Fitting a nanobody to a DUF1476 family protein

The starting design is a nanobody that sits against a helical face of its target, a DUF1476 family protein from Rhodospirillales. It uses all three of its CDR loops and part of its framework. Every structure and outcome here comes from computation, and none has been measured in an experiment.

Target: MTGNDNAFDDRKKSQEAKYKMDEERQFKLRARRNKLLGLWAAAQMGLSDAEAAEFAKEAVMIGLEAPNDEQFILRLCKRAGEIDESRLVEELSRAEEQAEKQIAAEFPTALDTDHEQVGG

Starting nanobody: EVQLVESGGGLVQPGGSLTLSCAASGFTFSDDIMAWYRQAPGKKRELVAGVISTSSTSYMDSVKGRFTISRDNAKNSVYLQMNSLRAEDTAVYYCAALQFPPGGSNYEYWGQGTLVTVSS

Modelled complex:
């Protein structure tokens, strides 16, 4: 019969809670990374500050819609004109590293050492 | 102090329609992406539809032609019109605001969610 004759893996519940927190963190990291990549690409295209801001929003939207990073890069490349796909892939890695640094600085991970006092 | 408050969820029969609303309070921003996400039990949160401050919209494939996102910047509100609902649309729906000021940090705001149940 089935190979899964044991009922539950208690680690699955712990992993689901950790996974949910990771998912929210990954959303922030991905959005920041894609904004940074969009700004880099806009600079390569010689866009004005206002145009660069709009392009970065478009890059974030493309990333939200794309099912994976490969499709994100392909779709961004079509919007980025003359920037080679290979340059975008290379800069994606740099943008990801920068996003991690920025998110870590803005959301220092103080594993909850602050408690809100209630009742006094 | 930004709050996003969803409303309009409920129980509906397959083939039915619902309109979700999301009201933002505490400020007005002009450099943002507004989006609806959903999370079904045991599944990852996924983008349903997004709109940026220009008129660019995006939709996940399974809702194209059935759902329409719109925004009213004067009211700081975003809407999701859901038509031809199916059982697989059952989920908690979340409003999100993603803000990308030029040269500044990103900000992300999430609502608490509104439950949509599509059941016979």
């Amino acid at each position: 019969m089935t190979g899964n004759d044991n009922a539950f893996d208690d680690r699955k519940k712990s992993q689901e809670a950790k996974y949910k927190m990771d998912e929210e963190r990954q959303f922030k990291l991905r959005a920041r990374r894609n904004k940074l990549l969009g700004l880099w690409a806009a600079a390569q295209m010689g866009l004005s500050d206002a145009e660069a801001a709009e392009f970065a929003k478009e890059a974030v939207m493309i990333g939200l819609e794309a099912p994976n990073d490969e499709q994100f890069i392909l779709r961004l490349c079509k919007r980025a004109g003359e920037i080679d796909e290979s340059r975008l892939v290379e800069e994606l890695s740099r943008a990801e590293e920068q996003a991690e640094k920025q998110i870590a600085a803005e959301f220092p991970t103080a594993l909850d050492t602050d408690h809100e006092q209630v009742g006094g | 102090e930004v709050q996003l408050v969803e409303s309009g969820g409920g129980l509906v029969q397959p083939g039915g329609s619902l309109t979700l609303s999301c009201a933002a309070s505490g400020f007005t921003f002009s450099d943002d992406i507004m989006a609806w996400y959903r999370q079904a039990p045991g599944k990852k949160r996924e983008l349903v539809a997004g709109v940026i401050s220009t008129s660019s919209t995006s939709y996940m494939d399974s809702v194209k032609g059935r759902f329409t996102i719109s925004r009213d910047n004067a009211k700081n509100s975003v809407y999701l019109q859901m038509n031809s609902l199916r059982a697989e649309d059952t989920a908690v729906y979340y409003c999100a605001a993603l803000q990308f000021p030029p040269g500044g940090s990103n900000y992300e705001y999430w609502g608490q969610g509104t439950l949509v149940t599509v059941s016979s």

Residues are numbered sequentially along each chain, not by an antibody scheme. The nanobody's Y37, L98, E108 and W110 gather around target F27, while its I33, I52 and S58 lie against target M61. Framework L47 rests on target L64 and E65, and F100 on target K57 and V60. Salt bridges join D31 to target K57 and E108 to target K28, and CDR3 hydrogen-bonds to target K35 and E106.

Each variant makes several swaps in the parent, meaning the best design so far, and they carry forward only if the variant beats it.

Do I33→V and N106→T undermine what the parent already does well? Yes, predicted binding weakens. The shorter V33 in CDR1 leaves target V60 and M61 for K57. In CDR3, T106 hydrogen-bonds to target R32 instead of K35, while neighbouring S105 trades its bond to target E106 for a backbone bond to K35. The rearranged bonds may not make up for the lost hydrophobic packing.

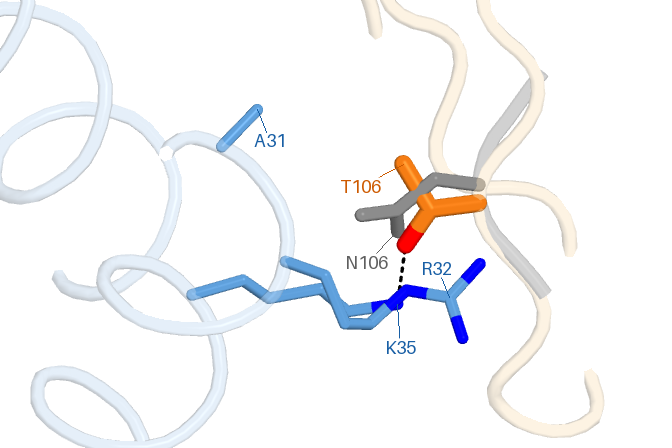
N106→T beside target A31, R32 and K35, with the old side chain gray, the new one orange and target residues blue. Only one of the repeated predictions is pictured each time, with dashes for its possible hydrogen bonds; only those that persist from model to model count as bonds in the text.

Is predicted binding preserved, improved or reduced after I33→Y, T54→N and P101→E? Reduced. I33 lies on target V60 and M61 in the parent, whereas T54 only grazes target E54 and P101 grazes target K35. The variant cannot be placed reliably, so there are no new contacts to explain the loss.

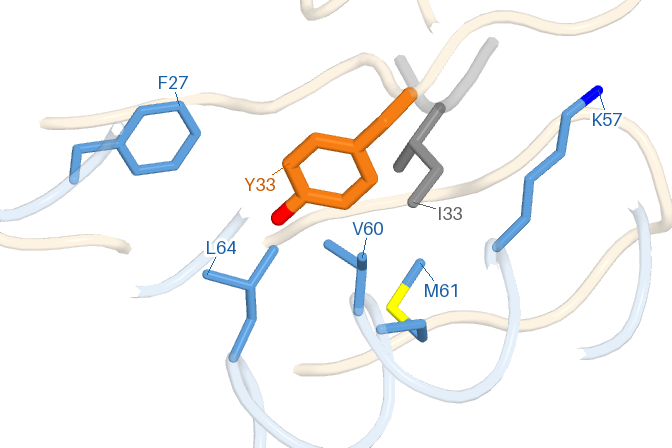
I33→Y with target F27, K57, V60, M61 and L64.

Does pairing I52→L with N106→P tend to improve or spoil binding? It is predicted to spoil it. The parent's I52 meets target E58 and M61, and its N106 bonds to target K35, but the variant's position is uncertain. Proline lacks asparagine's side-chain amide and restricts the backbone, which could unsettle CDR3.

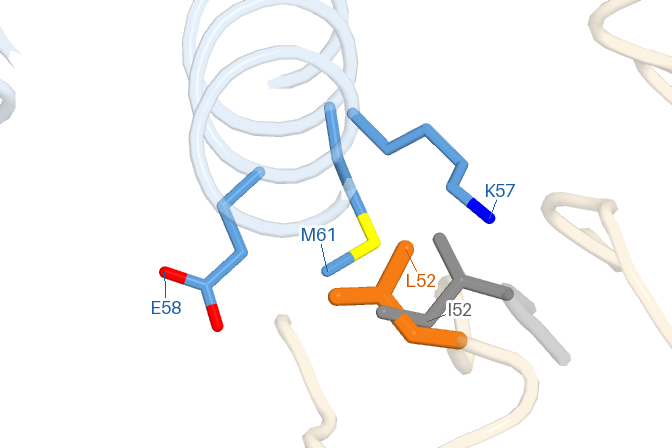
I52→L with target K57, E58 and M61.

Suppose the swaps are G50→H, L98→V and E108→V. Would that be an upgrade? No, a predicted downgrade, with no dependable bound structure. Histidine adds bulk where G50 skims target M61, and valine shortens the side chain with which L98 reaches target F27 and L64. V108 also cannot keep glutamate's salt bridge to target K28. Any of these could contribute.

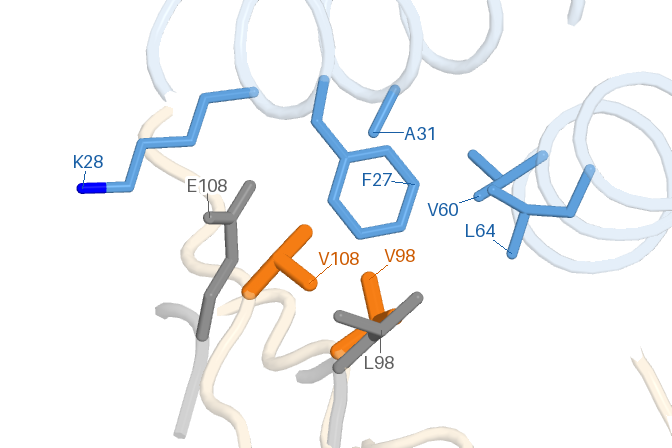
E108→V and L98→V with target F27, K28, A31, V60 and L64.

Do D31→S, I33→L and S56→R undercut the parent's hold on the target? No, they are predicted to build on it, and this variant becomes the parent. Where S56 in CDR2 hardly reaches target E58 and M61, the long, positive R56 forms salt bridges with target E58 and E65, though it comes near the like charge of R79. L33 keeps target M61 but leaves V60. S31 gives up the bridge to target K57, and the nanobody's D32 takes it over. The gain cannot be assigned to one swap.

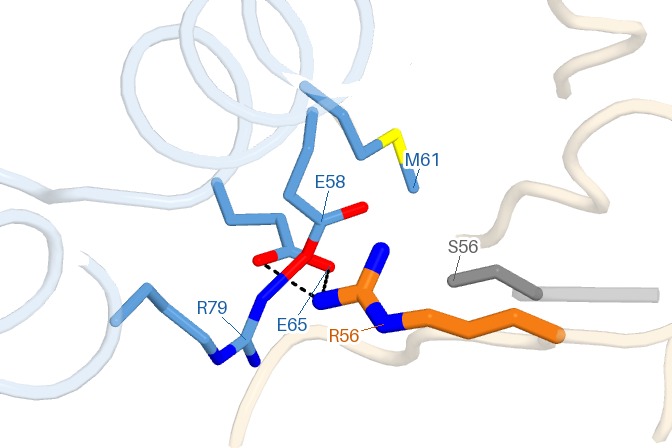
S56→R with target E58, M61, E65 and R79.

With G50→I and S58→R, does predicted binding hold, rise or fall? It falls sharply. I50 reaches target L64, where glycine only skimmed M61. R58 makes a salt bridge to target E65, replacing serine's hydrogen bond there and losing its contact with M61. The whole nanobody shifts, which suggests that the added bulk does not fit the original seating.

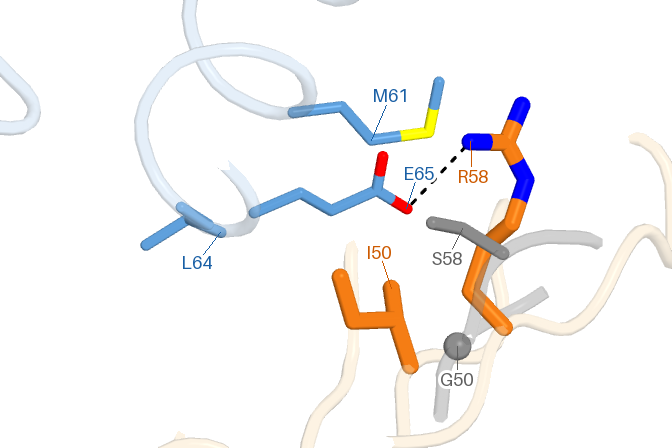
S58→R and G50→I with target M61, L64 and E65.

Are S58→Q, L98→I and P102→E likely to help or harm binding? The prediction is that they harm it. Q58 still lies against target M61 and E65 but loses the hydrogen bond to E65. I98 sits more firmly on target F27, while E102 abandons proline's contact with target A53. P101 and N106 both lose their bonds to target K35, and the contacts that F100 and S105 gain with that lysine apparently do not compensate.

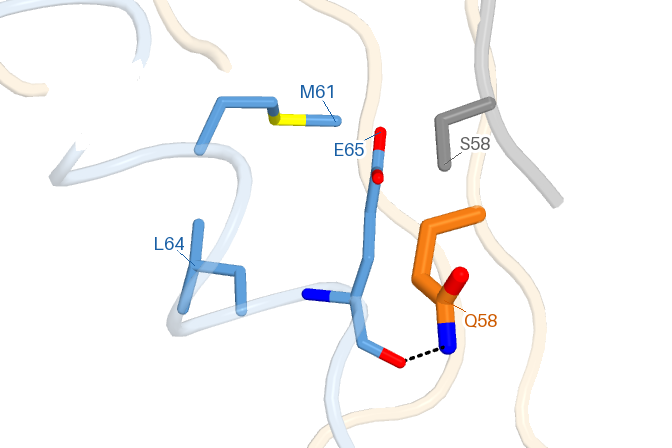
S58→Q with target M61, L64 and E65.

Would swapping in D32→Q, I52→T and P101→W be an upgrade? No, a large predicted downgrade, and the nanobody finds no convincing placement. Neutral glutamine cannot keep D32's salt bridge to target K57, and threonine offers target M61 less hydrophobic surface than isoleucine. Tryptophan may also reshape the loop where P101's backbone bonds to target K35.

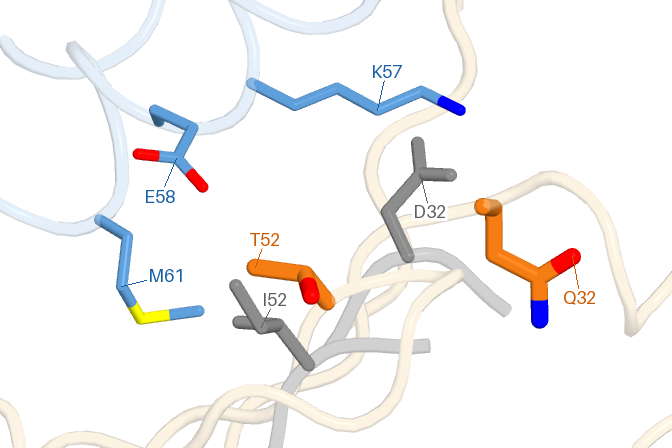
I52→T and D32→Q with target K57, E58 and M61.

Do S58→T and N106→Y weaken what the parent has? Yes, predicted binding is much worse. T58 keeps a hydroxyl, and with it the hydrogen bond to target E65, and still touches M61. Y106 lies on target A31 and gives up asparagine's bond to K35. That looks like the larger disturbance, even though F100 and S105 gain contacts with the same lysine.

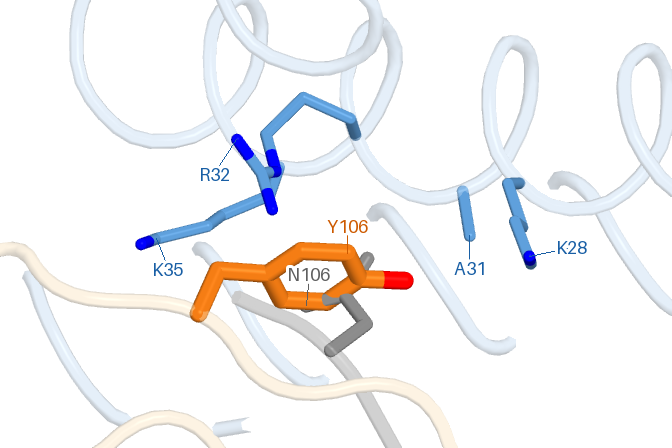
N106→Y with target K28, A31, R32 and K35.

Is predicted binding preserved, improved or reduced following I52→L and S105→A? Improved, and both swaps carry forward. L52 rests on target M61 as isoleucine did. A105 loses serine's hydrogen bond to target E106, and R56 loses its bridge to target E65, so the contacts do not explain the gain. The result does suggest that proline was the trouble in the earlier pairing of I52→L with N106→P, although the parent has since changed.

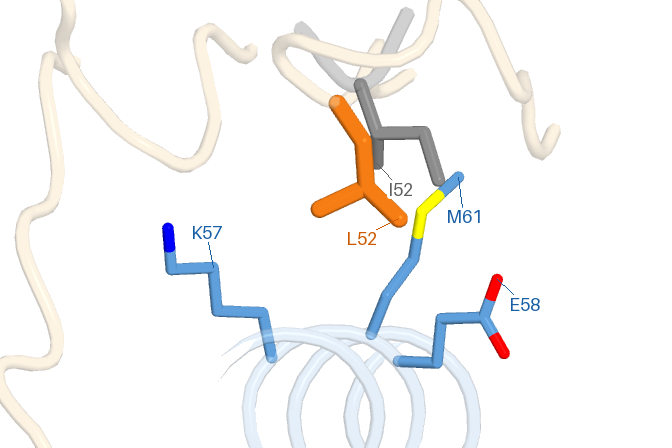
I52→L beside target K57, E58 and M61.

Do L52→T and P101→Q tend to improve binding or spoil it? They are expected to spoil it badly, and no trustworthy complex emerges. A small polar side chain replaces the leucine on target M61, and the backbone that bonds to target K35 loses proline's rigidity. Either could loosen the fit.

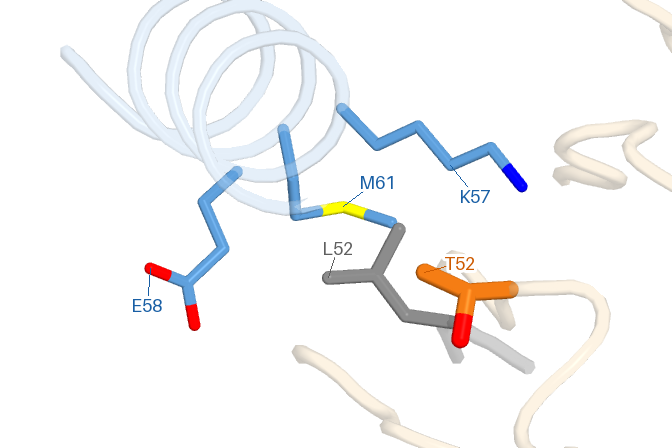
L52→T with target K57, E58 and M61.

Suppose Y59→N, N106→I and E108→M go in together. Is that a step up? No, a long step down in predicted binding. N59 merely brushes target E65, where tyrosine had no stable contact. I106 moves from target K35 to A31, and M108 keeps target F27 but loses the salt bridge to K28. G104's backbone bond also switches from target K35 to R32, and P102 leaves target A53. Hydrophobic side chains seem to be poor substitutes for polar partners of these lysines.

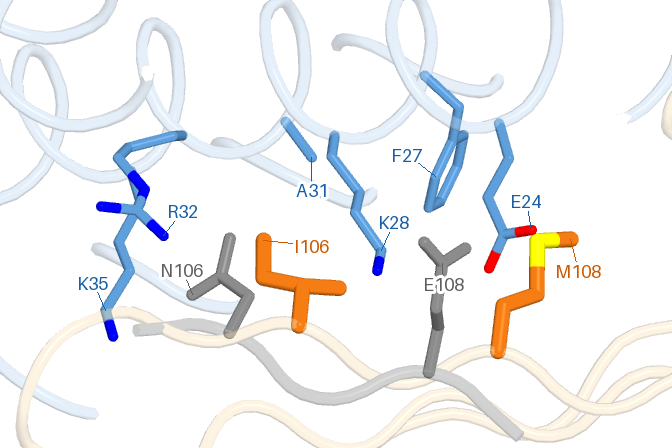
N106→I and E108→M with target E24, F27, K28, A31, R32 and K35.

Do D32→E and G103→W undermine the parent's strengths? Yes, severely, according to the prediction. E32 has the same charge as aspartate yet loses the bridge to target K57. W103 finds no lasting contact where glycine grazed target K35, and N106 no longer lies against that lysine. A new salt bridge from the nanobody's D61 to target R75 does not rescue the variant. Side-chain length at 32 and loop flexibility at 103 may both matter.

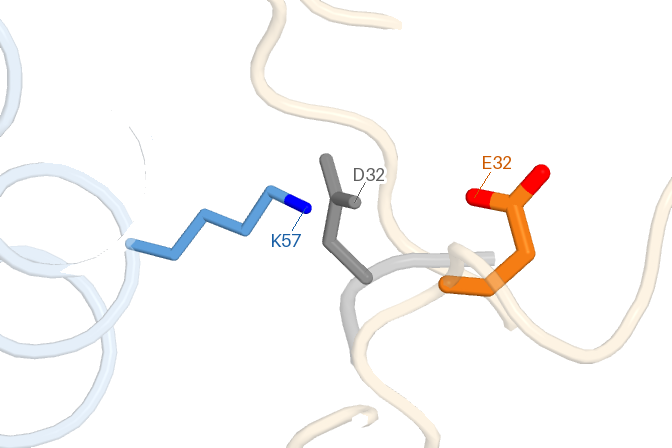
D32→E with target K57.

Does predicted binding hold, rise or fall with F100→P and G104→S? It falls steeply, leaving the nanobody's position unresolved. Proline removes the aromatic ring that covers target K57 and V60. Serine may disfavor the backbone shape that lets G104 bond to target K35.

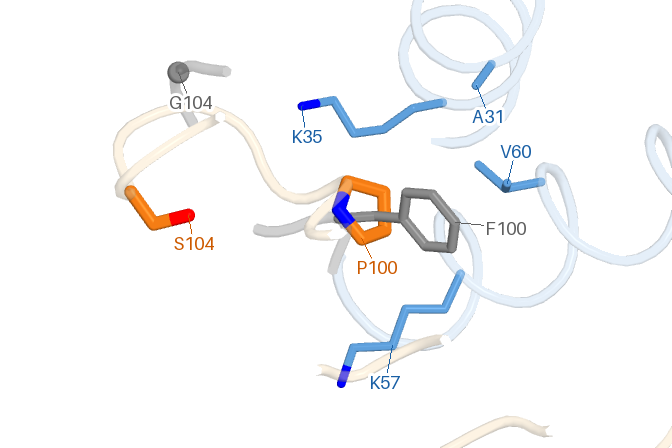
F100→P and G104→S with target A31, K35, K57 and V60.

Are R56→Y, G103→N and A105→W likely to help or hurt? They are predicted to hurt binding greatly. Y56 exchanges the salt bridge to target E58 for packing against M61 and a hydrogen bond to R79. W105 reaches target E106 and F107, where alanine made only glancing contact. N103 holds nothing steadily, N106 stops leaning on target K35, and framework K44 leaves target Y19. These mixed changes do not readily explain so large a drop.

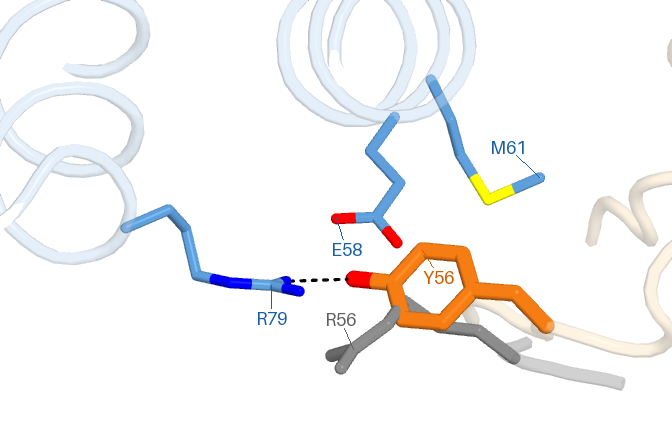
R56→Y with target E58, M61 and R79.

Would R56→S with L98→F be an upgrade? Yes, a predicted upgrade, and this becomes the parent. Returning to serine gives up the bridge to target E58 and leaves only a light touch on M61, but it also removes a positive charge near target R79. F98 meets target F27 as leucine did, now with an aromatic ring of its own, while Y37 comes away from it. K44 also loses its packing on target Y19, as S58 does on target E65. Aromatic packing, less repulsion or both could account for the gain.

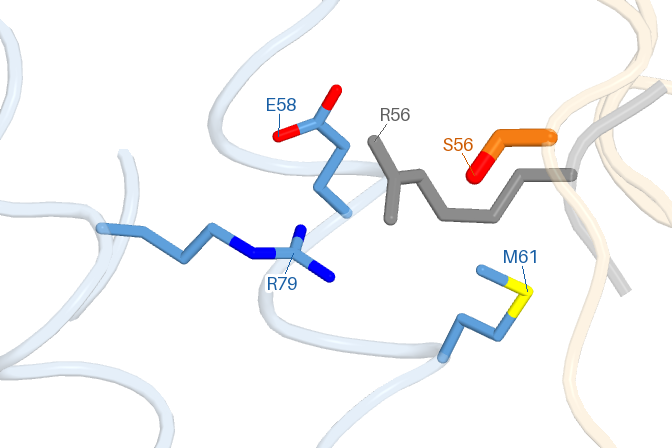
R56→S with target E58, M61 and R79.

Do T54→S and E108→I erode what the parent does well? Yes, modelled binding is far weaker. S54 gains a hydrogen bond to target E54, which threonine scarcely reached. I108 lies against target F27 and K28 but cannot form the salt bridge, and N106 loses its packing on target K35. The missing charge is a plausible cause, since the valine and methionine variants at 108 also fare worse.

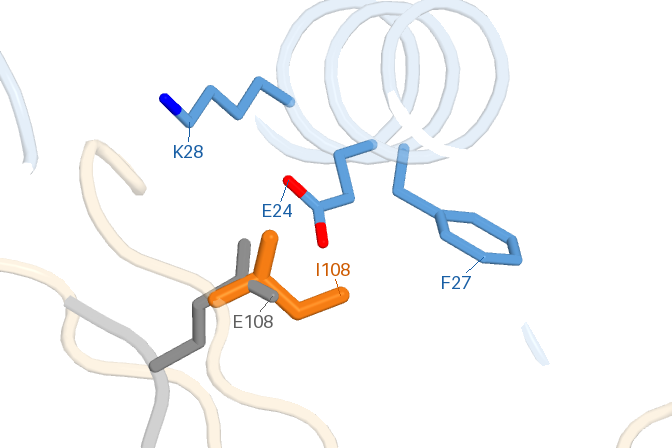
E108→I with target E24, F27 and K28.

Is predicted binding preserved, improved or reduced by L52→W and F100→Y? Greatly reduced, with no reliable arrangement of the two proteins. In the parent, L52 fits against target K57, E58 and M61, and F100 against target K57 and V60. Enlarging both side chains around the same lysine may overcrowd the site.

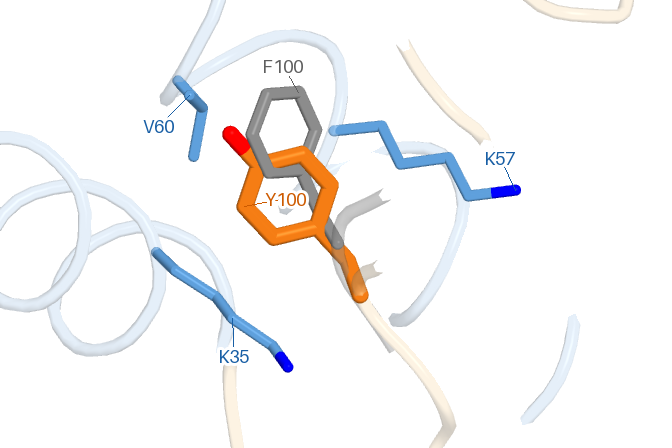
F100→Y with target K35, K57 and V60.

Do P101→Q and N106→Q tend to improve or spoil binding? They are predicted to spoil it severely, and the variant has no clear seat on the target. Both original residues hydrogen-bond to target K35, P101 through its backbone. Q106 keeps the amide but carries it one carbon farther out, while Q101 frees the backbone, so the loop may no longer fit around the lysine.

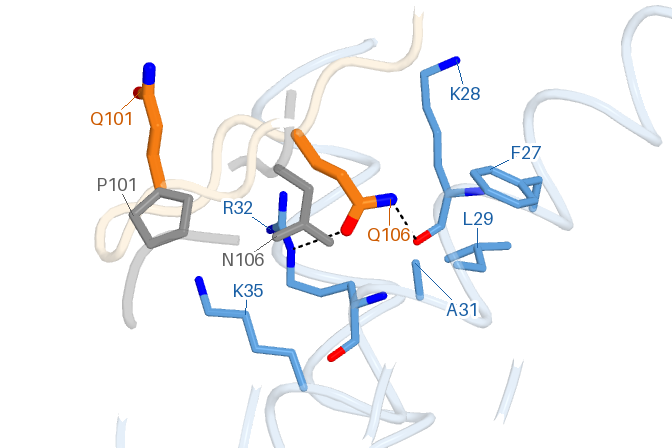
N106→Q and P101→Q with target F27, K28, L29, A31, R32 and K35.

The best design overall is the one produced by R56→S and L98→F. It differs from the start by D31→S, I33→L, I52→L, L98→F and S105→A, with position 56 back at its original serine. It is predicted to bind far better than the starting nanobody, though confidence in its modelled interface is only moderate.

Final nanobody: EVQLVESGGGLVQPGGSLTLSCAASGFTFSSDLMAWYRQAPGKKRELVAGVLSTSSTSYMDSVKGRFTISRDNAKNSVYLQMNSLRAEDTAVYYCAAFQFPPGGANYEYWGQGTLVTVSS

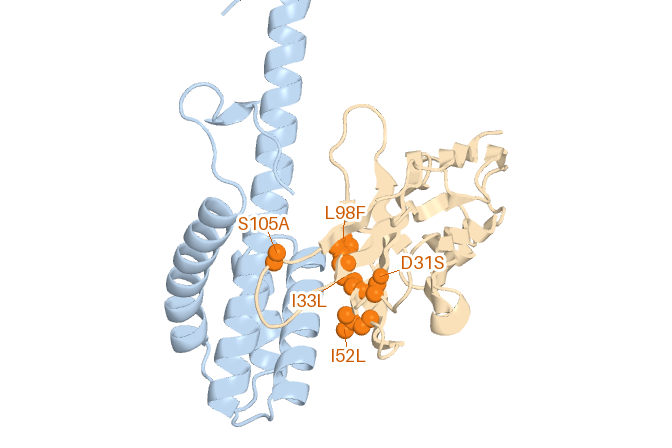
The whole final complex, with the target pale blue, the nanobody pale orange and the side chains that differ from the start as orange spheres.

No swap is tested alone, so the target's preferences have to be inferred from combinations. The predictions favor medium-sized hydrophobic side chains against target M61, supplied by L33 and L52, with framework L47 on target L64 and E65. They favor aromatic rings nearby: F98 and W110 on target F27, and F100 on target K57 and V60.

They also favor well-placed polar partners: D32 for target K57, E108 for target K28, and the small hydroxyl-bearing S58 for target E65. Target K35 is held by N106 and the backbones of P101 and G104, with P102 resting on target A53. The salt bridges from nanobody positions 31 and 56 and the hydrogen bond from 105 appear dispensable.

The predictions argue against hydrophobic replacements for E108, threonine or tryptophan at 52, and extra bulk at 50, 58 or 103. Even a conservative swap such as D32→E can lose its contact. Above all, they favor preserving the CDR3 residues that hold target K35, since every variant that replaces P101, G104 or N106 is predicted to bind worse than its parent.